Researcher: The target is a CRM domain-containing protein from Methanomicrobiaceae, possibly just one domain of it: MSRRELNKELNELKATVWIGKNGIGESTVEEIKRQIKDSGTIKIKWLRSTDVNPEDIADKTGSTLVQTRGRTMVLQKRKK

The starting design is a minibinder of 81 residues: NPFALAAADAYGGYPRSILRRMARLMLRSFVRRWRRRHGSSPISYNEAMQAFEALSEGFSERTRDILEEAYERKLQAVLDQ

Here is the predicted structure of the unmutated complex.
């Protein structure tokens, strides 16, 4: 799969987790982990007013940061 | 009709007061559907925002940002009750 085809596929993912003004708490981290375990790849979106660090979230959830675009990130299950 | 409003948005945009009213109506529609399907169960933040994303798909990025902020603010007020 080419990088252009991969980017198109990722852009078409629907966000299943939103991070609001209350930020990222433990329950949100656990929800992200659960969704990654179930789906392998997920898209997260956050509000414009919310200060989000995508690399920090990837680290906290044990996942790989695959893409950031605007106020979205794509996290993927790490392979071992 | 969200799609007709999205088309008009492309040509000139809407005042913020109209967008705030639209966001309120979008949330009220979601809450009404939620209660019909789930009764008194706690409203899911993620499902409410997912419904918003679907309804706002056709608006410009600027308009979606304004709608999203207004919608999410009202949603938080509902969740805090």
């Amino acid at each position: 799969m080419s990088r252009r085809e991969l980017n198109k596929e990722l852009n078409e993912l629907k966000a299943t987790v939103w991070i609001g003004k209350n930020g990222i708490g433990e329950s949100t981290v656990e929800e992200i982990k659960r969704q990654i375990k179930d789906s392998g790849t997920i898209k997260i979106k956050w509000l414009r007013s919310t200060d989000v660090n995508p690399e920090d979230i990837a680290d906290k959830t044990g996942s790989t940061l695959v893409q950031t675009r605007g106020r979205t990130m794509v996290l993927q299950k790490r392979k071992k | 009709n969200p799609f007709a409003l999205a088309a008009a948005d492309a040509y000139g945009g809407y005042p913020r007061s109209i967008l705030r009213r639209m966001a309120r109506l979008m949330l009220r529609s979601f809450v009404r559907r939620w209660r019909r399907r789930h009764g008194s169960s706690p409203i899911s933040y993620n499902e409410a925002m997912q419904a918003f994303e679907a309804l706002s798909e056709g608006f410009s990025e600027r308009t979606r940002d304004i709608l999203e902020e207004a919608y999410e603010r009202k949603l938080q007020a509902v969740l805090d009750q």

Where do they meet?

Modeller: All structures and outcomes here are computed predictions rather than experimental findings. The binder's third helix lies against a target strand carrying Trp18. Binder Tyr45, Met49 and Glu53 pack against that tryptophan, Asn46 hydrogen-bonds to its backbone, and Glu53 also forms a salt bridge with target Lys45. From the fourth helix, Glu68 and Glu72 touch Leu47 in a target loop, while Asp65 and Glu68 pair with target Arg71. Each step is compared with the incumbent, the best design so far.

Researcher: The first substitution in the binder is Met49 to Val, at a contact with target Trp18. What happens?

Modeller: It is predicted to be damaging, and the binder has no reliable placement on the target. Valine is shorter and less suited to a helix, so it probably cannot cover the tryptophan ring as methionine does.

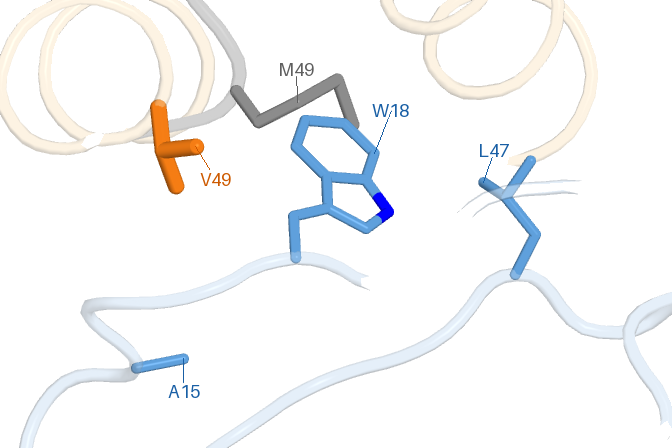
Binder Met49 to Val, with the old side chain in gray, the new one in orange, and target Ala15, Trp18 and Leu47 in blue. The close-ups each come from a single predicted structure, whose polar contacts are dashed; the text counts only contacts that most of the models share.

Researcher: Binder Tyr45 also rests against target Trp18. What about Tyr45 to Ala?

Modeller: That variant is inferior by the score, and its binding mode is uncertain. Removing the aromatic ring likely takes away useful packing surface.

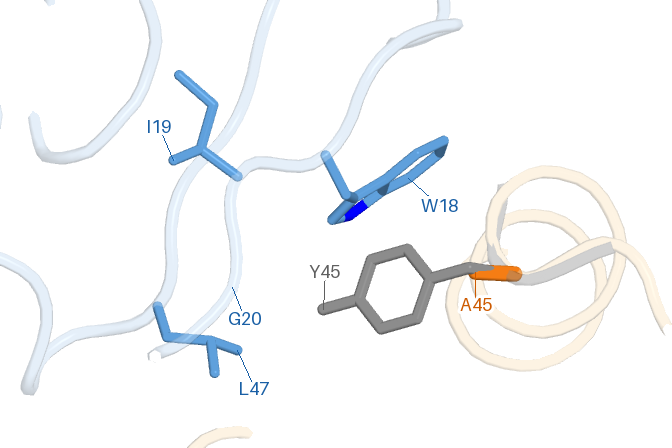
Tyr45 to Ala, overlaid on the earlier design's pose, with target Trp18, Ile19, Gly20 and Leu47.

Researcher: Take Glu53 to Lys, Glu72 to Lys and Gln76 to Phe together. Glu53 contacts target Trp18 and Lys45, Glu72 meets target Leu47, and Gln76 grazes target Asn22.

Modeller: The combination is predicted to be deleterious, with no dependable pose. A lysine at position 53 could repel target Lys45, but this step cannot separate the three effects.

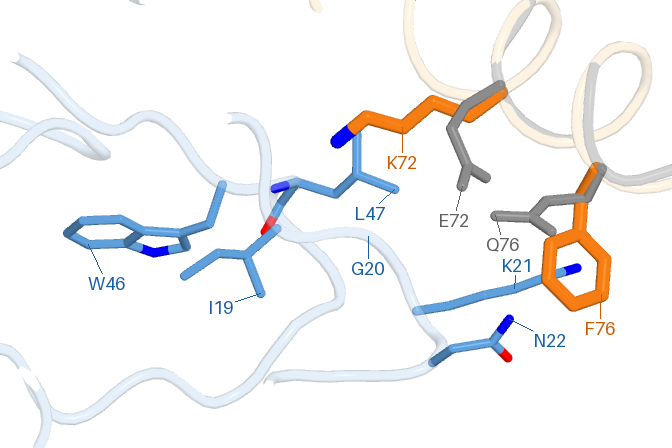
Gln76 to Phe and Glu72 to Lys, overlaid on the earlier pose, with target residues including Lys21, Asn22 and Leu47.

Researcher: And Glu68 to Asn? The glutamate touches target Leu47 and pairs with target Arg71.

Modeller: This is expected to be a weaker binder, and its contacts cannot be assigned. Asparagine is both shorter and uncharged, so lost reach may matter as well as lost charge.

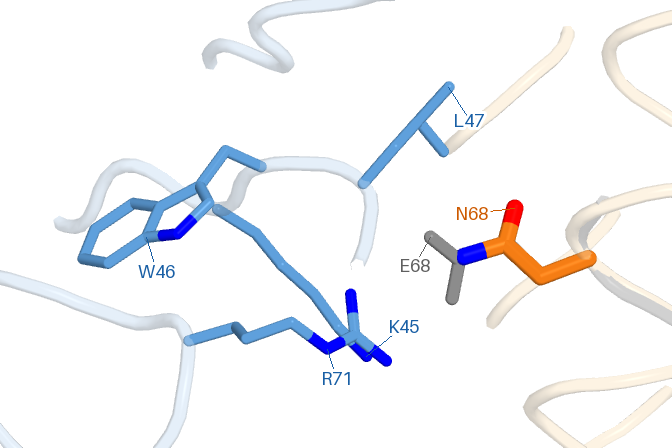
Glu68 to Asn, overlaid on the earlier pose, with target Lys45, Trp46, Leu47 and Arg71.

Researcher: How does Glu72 to Trp fare, where the glutamate lies against target Leu47?

Modeller: By the score it is inferior, and no convincing complex emerges. Tryptophan can pack well with leucine, but it may be too bulky for this spot.

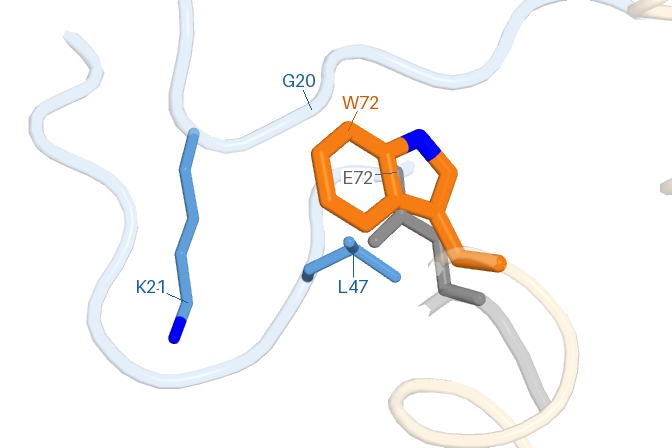
Glu72 to Trp, with target Gly20, Lys21 and Leu47.

Researcher: Binder Pro2, in the first helix, has no lasting contact with the target. What does Pro2 to Asn do?

Modeller: It is predicted to be neutral, presumably because the asparagine does not engage the target either. The starting design remains the incumbent.

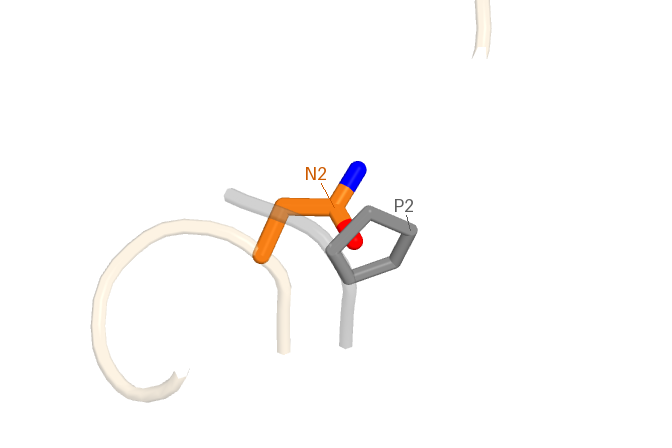
Pro2 to Asn, with no target residue near enough to draw.

Researcher: What about Arg73 to Trp in the fourth helix? The arginine only brushes target Lys21.

Modeller: The substitution is predicted to be tolerated, about level with the incumbent, and is not carried forward. The tryptophan packs against target Lys21, binder Tyr45 gains a hydrogen bond to the backbone of target Gly20, and binder Gln76 gains one to target Asn22. These added contacts do not explain the unchanged result.

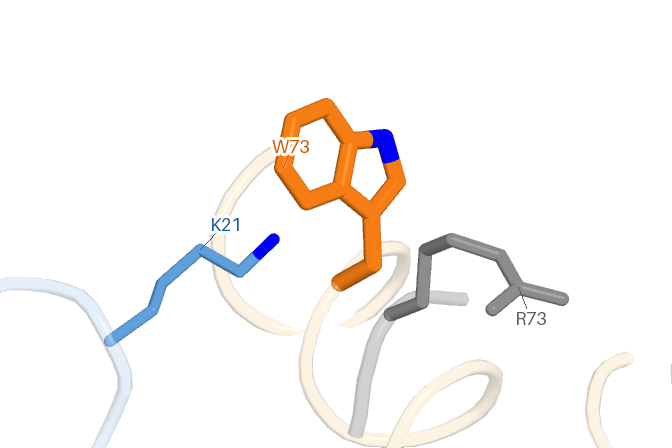
Arg73 to Trp, with target Lys21.

Researcher: And Gln76 to Glu, at the glancing contact with target Asn22?

Modeller: A weaker binder is expected, with no trustworthy pose. The added negative charge may be unwelcome here, though so slight an original contact explains little.

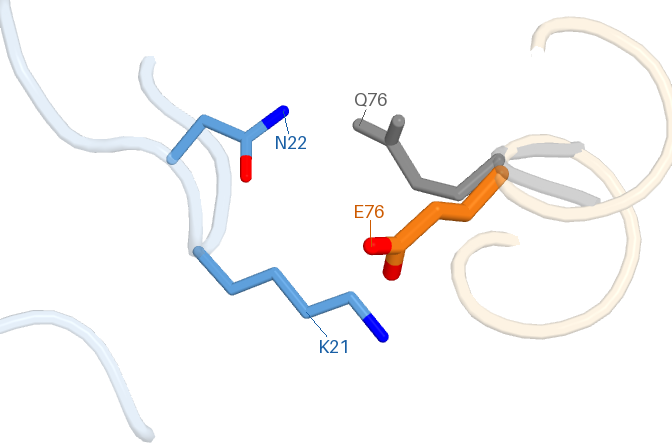
Gln76 to Glu, overlaid on the earlier pose, with target Lys21 and Asn22.

Researcher: Back at the contact with target Leu47 and Arg71, what comes of Glu68 to Leu?

Modeller: It is predicted to be damaging and leaves the docking unresolved. Taken with the asparagine result, this suggests that the position needs both length and a polar tip.

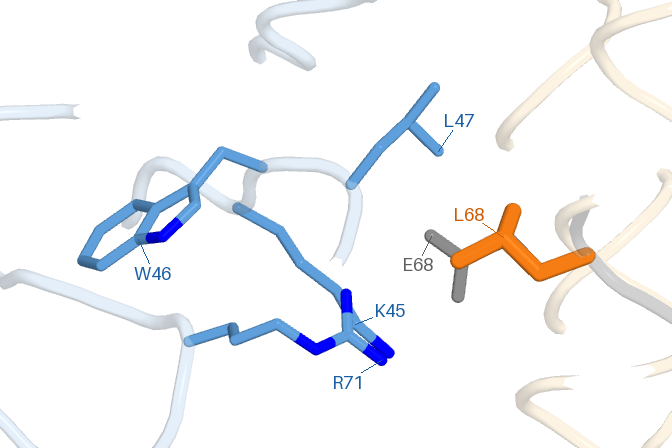
Glu68 to Leu, overlaid on the earlier pose, with target Lys45, Trp46, Leu47 and Arg71.

Researcher: What does Met49 to Glu do, where methionine packs against target Trp18?

Modeller: The design is inferior by the score and cannot be placed with confidence. Since valine also falls short, the tryptophan seems to favor a neighbor here that is both long and nonpolar.

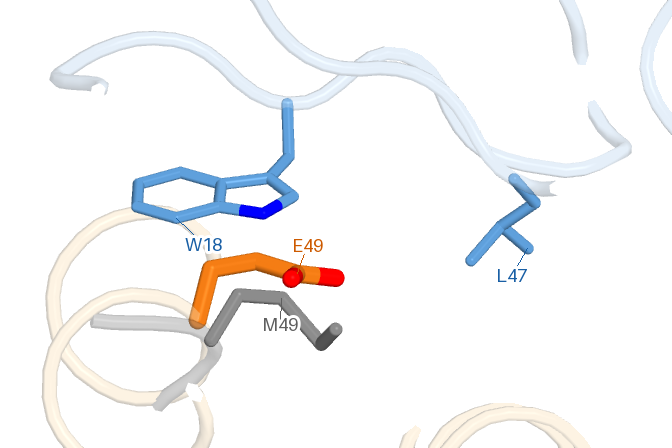
Met49 to Glu, overlaid on the earlier pose, with target Trp18 and Leu47.

Researcher: Binder Asn46 hydrogen-bonds to the backbone of target Trp18. How about Asn46 to Leu?

Modeller: That is predicted to be deleterious, with no clear binding mode. Leucine is similar in size, but its side chain cannot hydrogen-bond, which probably leaves a backbone group on the target strand without a partner.

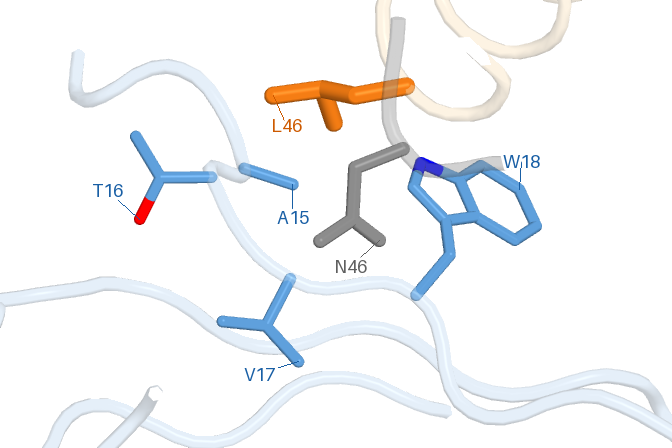
Asn46 to Leu, with target Ala15, Thr16, Val17 and Trp18.

Researcher: Still on the starting design, what about Glu72 to Asp, beside target Leu47?

Modeller: It is predicted to be advantageous, and this variant becomes the incumbent. Asp72 still packs against target Leu47. It keeps the charge on a side chain one carbon shorter, so a compact acid may fit best here, consistent with the loss for tryptophan.

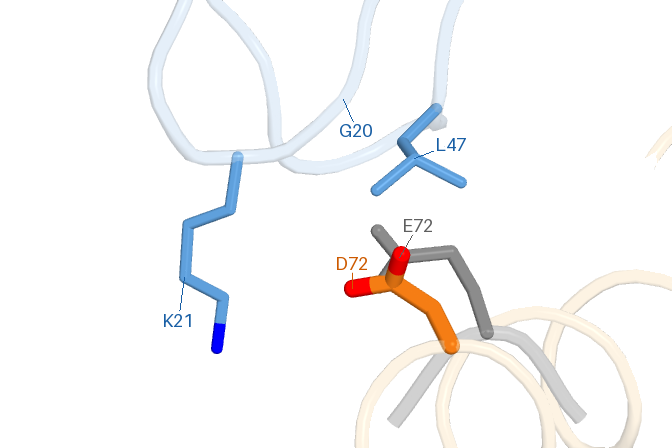
Glu72 to Asp, with target Gly20, Lys21 and Leu47.

Researcher: And Glu53 to Asp on that background? The glutamate touches target Trp18 and forms a salt bridge with target Lys45.

Modeller: The result is superior by the score, so the incumbent now carries both aspartates. Asp53 keeps the same interactions, so contacts alone do not account for the gain. Perhaps the shorter side chain gives up less freedom in forming the salt bridge.

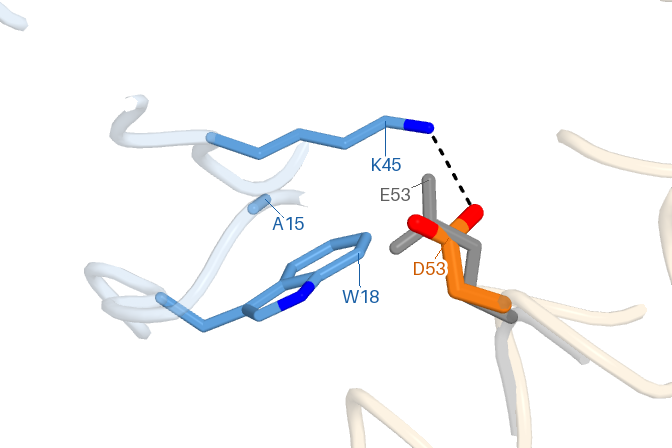
Glu53 to Asp, with target Ala15, Trp18 and Lys45.

Researcher: The next step combines Phe52 to Leu, Ala54 to Glu and Glu68 to Gln. Neither Phe52 nor Ala54 contacts the target consistently. In this incumbent, Glu68 packs against target Trp18 and Leu47, hydrogen-bonds to the backbone of target Arg48 and pairs with target Arg71.

Modeller: Together they are predicted to be highly beneficial, and all three are carried forward. Leu52 still has no persistent target contact, Glu54 forms a salt bridge with target Lys14, and Gln68 retains only the packing against target Trp18. Binder Tyr45 trades packing against target Gly20 for a hydrogen bond to its backbone. Binder Asn46 now touches target Thr16 and bonds to its backbone, while binder Gln50 loses its bond there.

The new salt bridge may help, and glutamine preserves the length and polarity that position 68 seems to need, but no single substitution can be credited. In this setting, at least, that position can do without its charge.

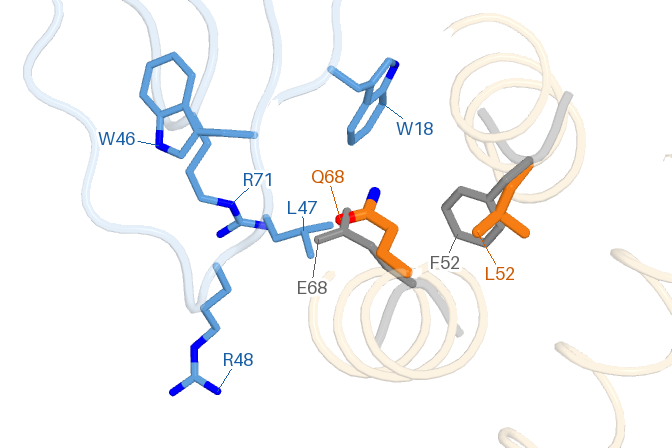
Glu68 to Gln and Phe52 to Leu, with target Trp18, Trp46, Leu47, Arg48 and Arg71.

Researcher: Gly13 sits in a binder loop, without a regular partner on the target. What about Gly13 to Ile?

Modeller: The effect is predicted to be neutral, so the incumbent keeps glycine. Isoleucine finds no stable target contact either, which likely explains the indifference.

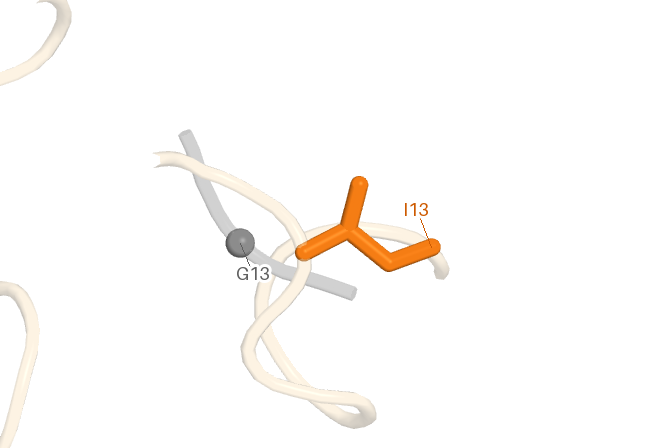
Gly13 to Ile, with no target residue near enough to draw.

Researcher: Consider Tyr45 to Leu, Gln50 to Met and Gln68 to Glu together. Tyr45 and Gln68 pack against target Trp18, and Tyr45 bonds to the backbone of target Gly20. Gln50 touches target Ala15 and hydrogen-bonds to target Trp18.

Modeller: This is expected to be a far weaker binder, and the incumbent stands. No reliable pose remains. Leucine and methionine cannot reproduce the old side-chain hydrogen bonds, which is a plausible cause, although the share of each substitution, including the return to glutamate, is unknown.

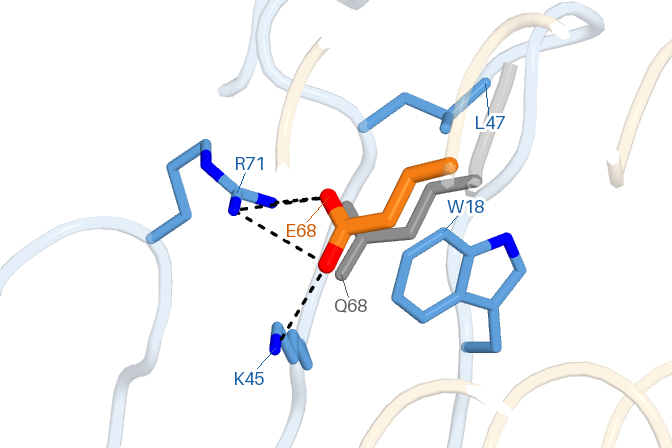
Gln68 to Glu, with target Trp18, Lys45, Leu47 and Arg71.

Researcher: Which design is best overall?

Modeller: The one carrying Phe52 to Leu, Glu53 to Asp, Ala54 to Glu, Glu68 to Gln and Glu72 to Asp. It is far superior to the start by the score, with a confidently predicted interface. Its sequence is: NPFALAAADAYGGYPRSILRRMARLMLRSFVRRWRRRHGSSPISYNEAMQALDELSEGFSERTRDILQEAYDRKLQAVLDQ

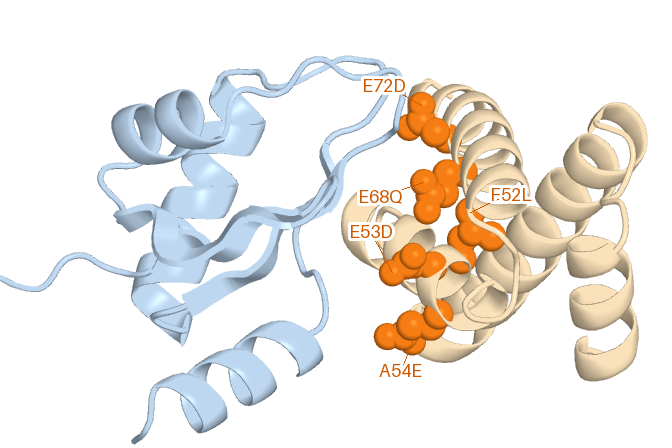
The whole final complex, with the target in pale blue, the binder in pale orange and side chains that differ from the start as orange spheres.

Researcher: What does this target want from a binder?

Modeller: The predictions favor packing around target Trp18, combined with hydrogen bonds to the nearby backbone. On the binder's third helix, that means an aromatic tyrosine at 45, a hydrogen-bonding amide at 46 and a long nonpolar side chain at 49, with Gln50 adding a bond to the tryptophan.

Around that center, they favor short acids: binder Asp53 against target Lys45, and binder Asp72 against target Leu47 and the backbone of target Lys21. Binder position 68 appears to suit a long polar side chain such as glutamine. The modelled interface also pairs binder Glu54 with target Lys14, binder Asp65 with target Arg71, and binder Glu69 with target Leu47 and Ser49, though no step isolates these contacts.

The predictions argue against shrinking binder positions 45 or 49, putting an acid at 49 or 76, placing leucine at 46 or 68, shortening 68 to asparagine, or adding bulk at 72. Lysines at 53 and 72 are also suspect, on the evidence of a combined step only.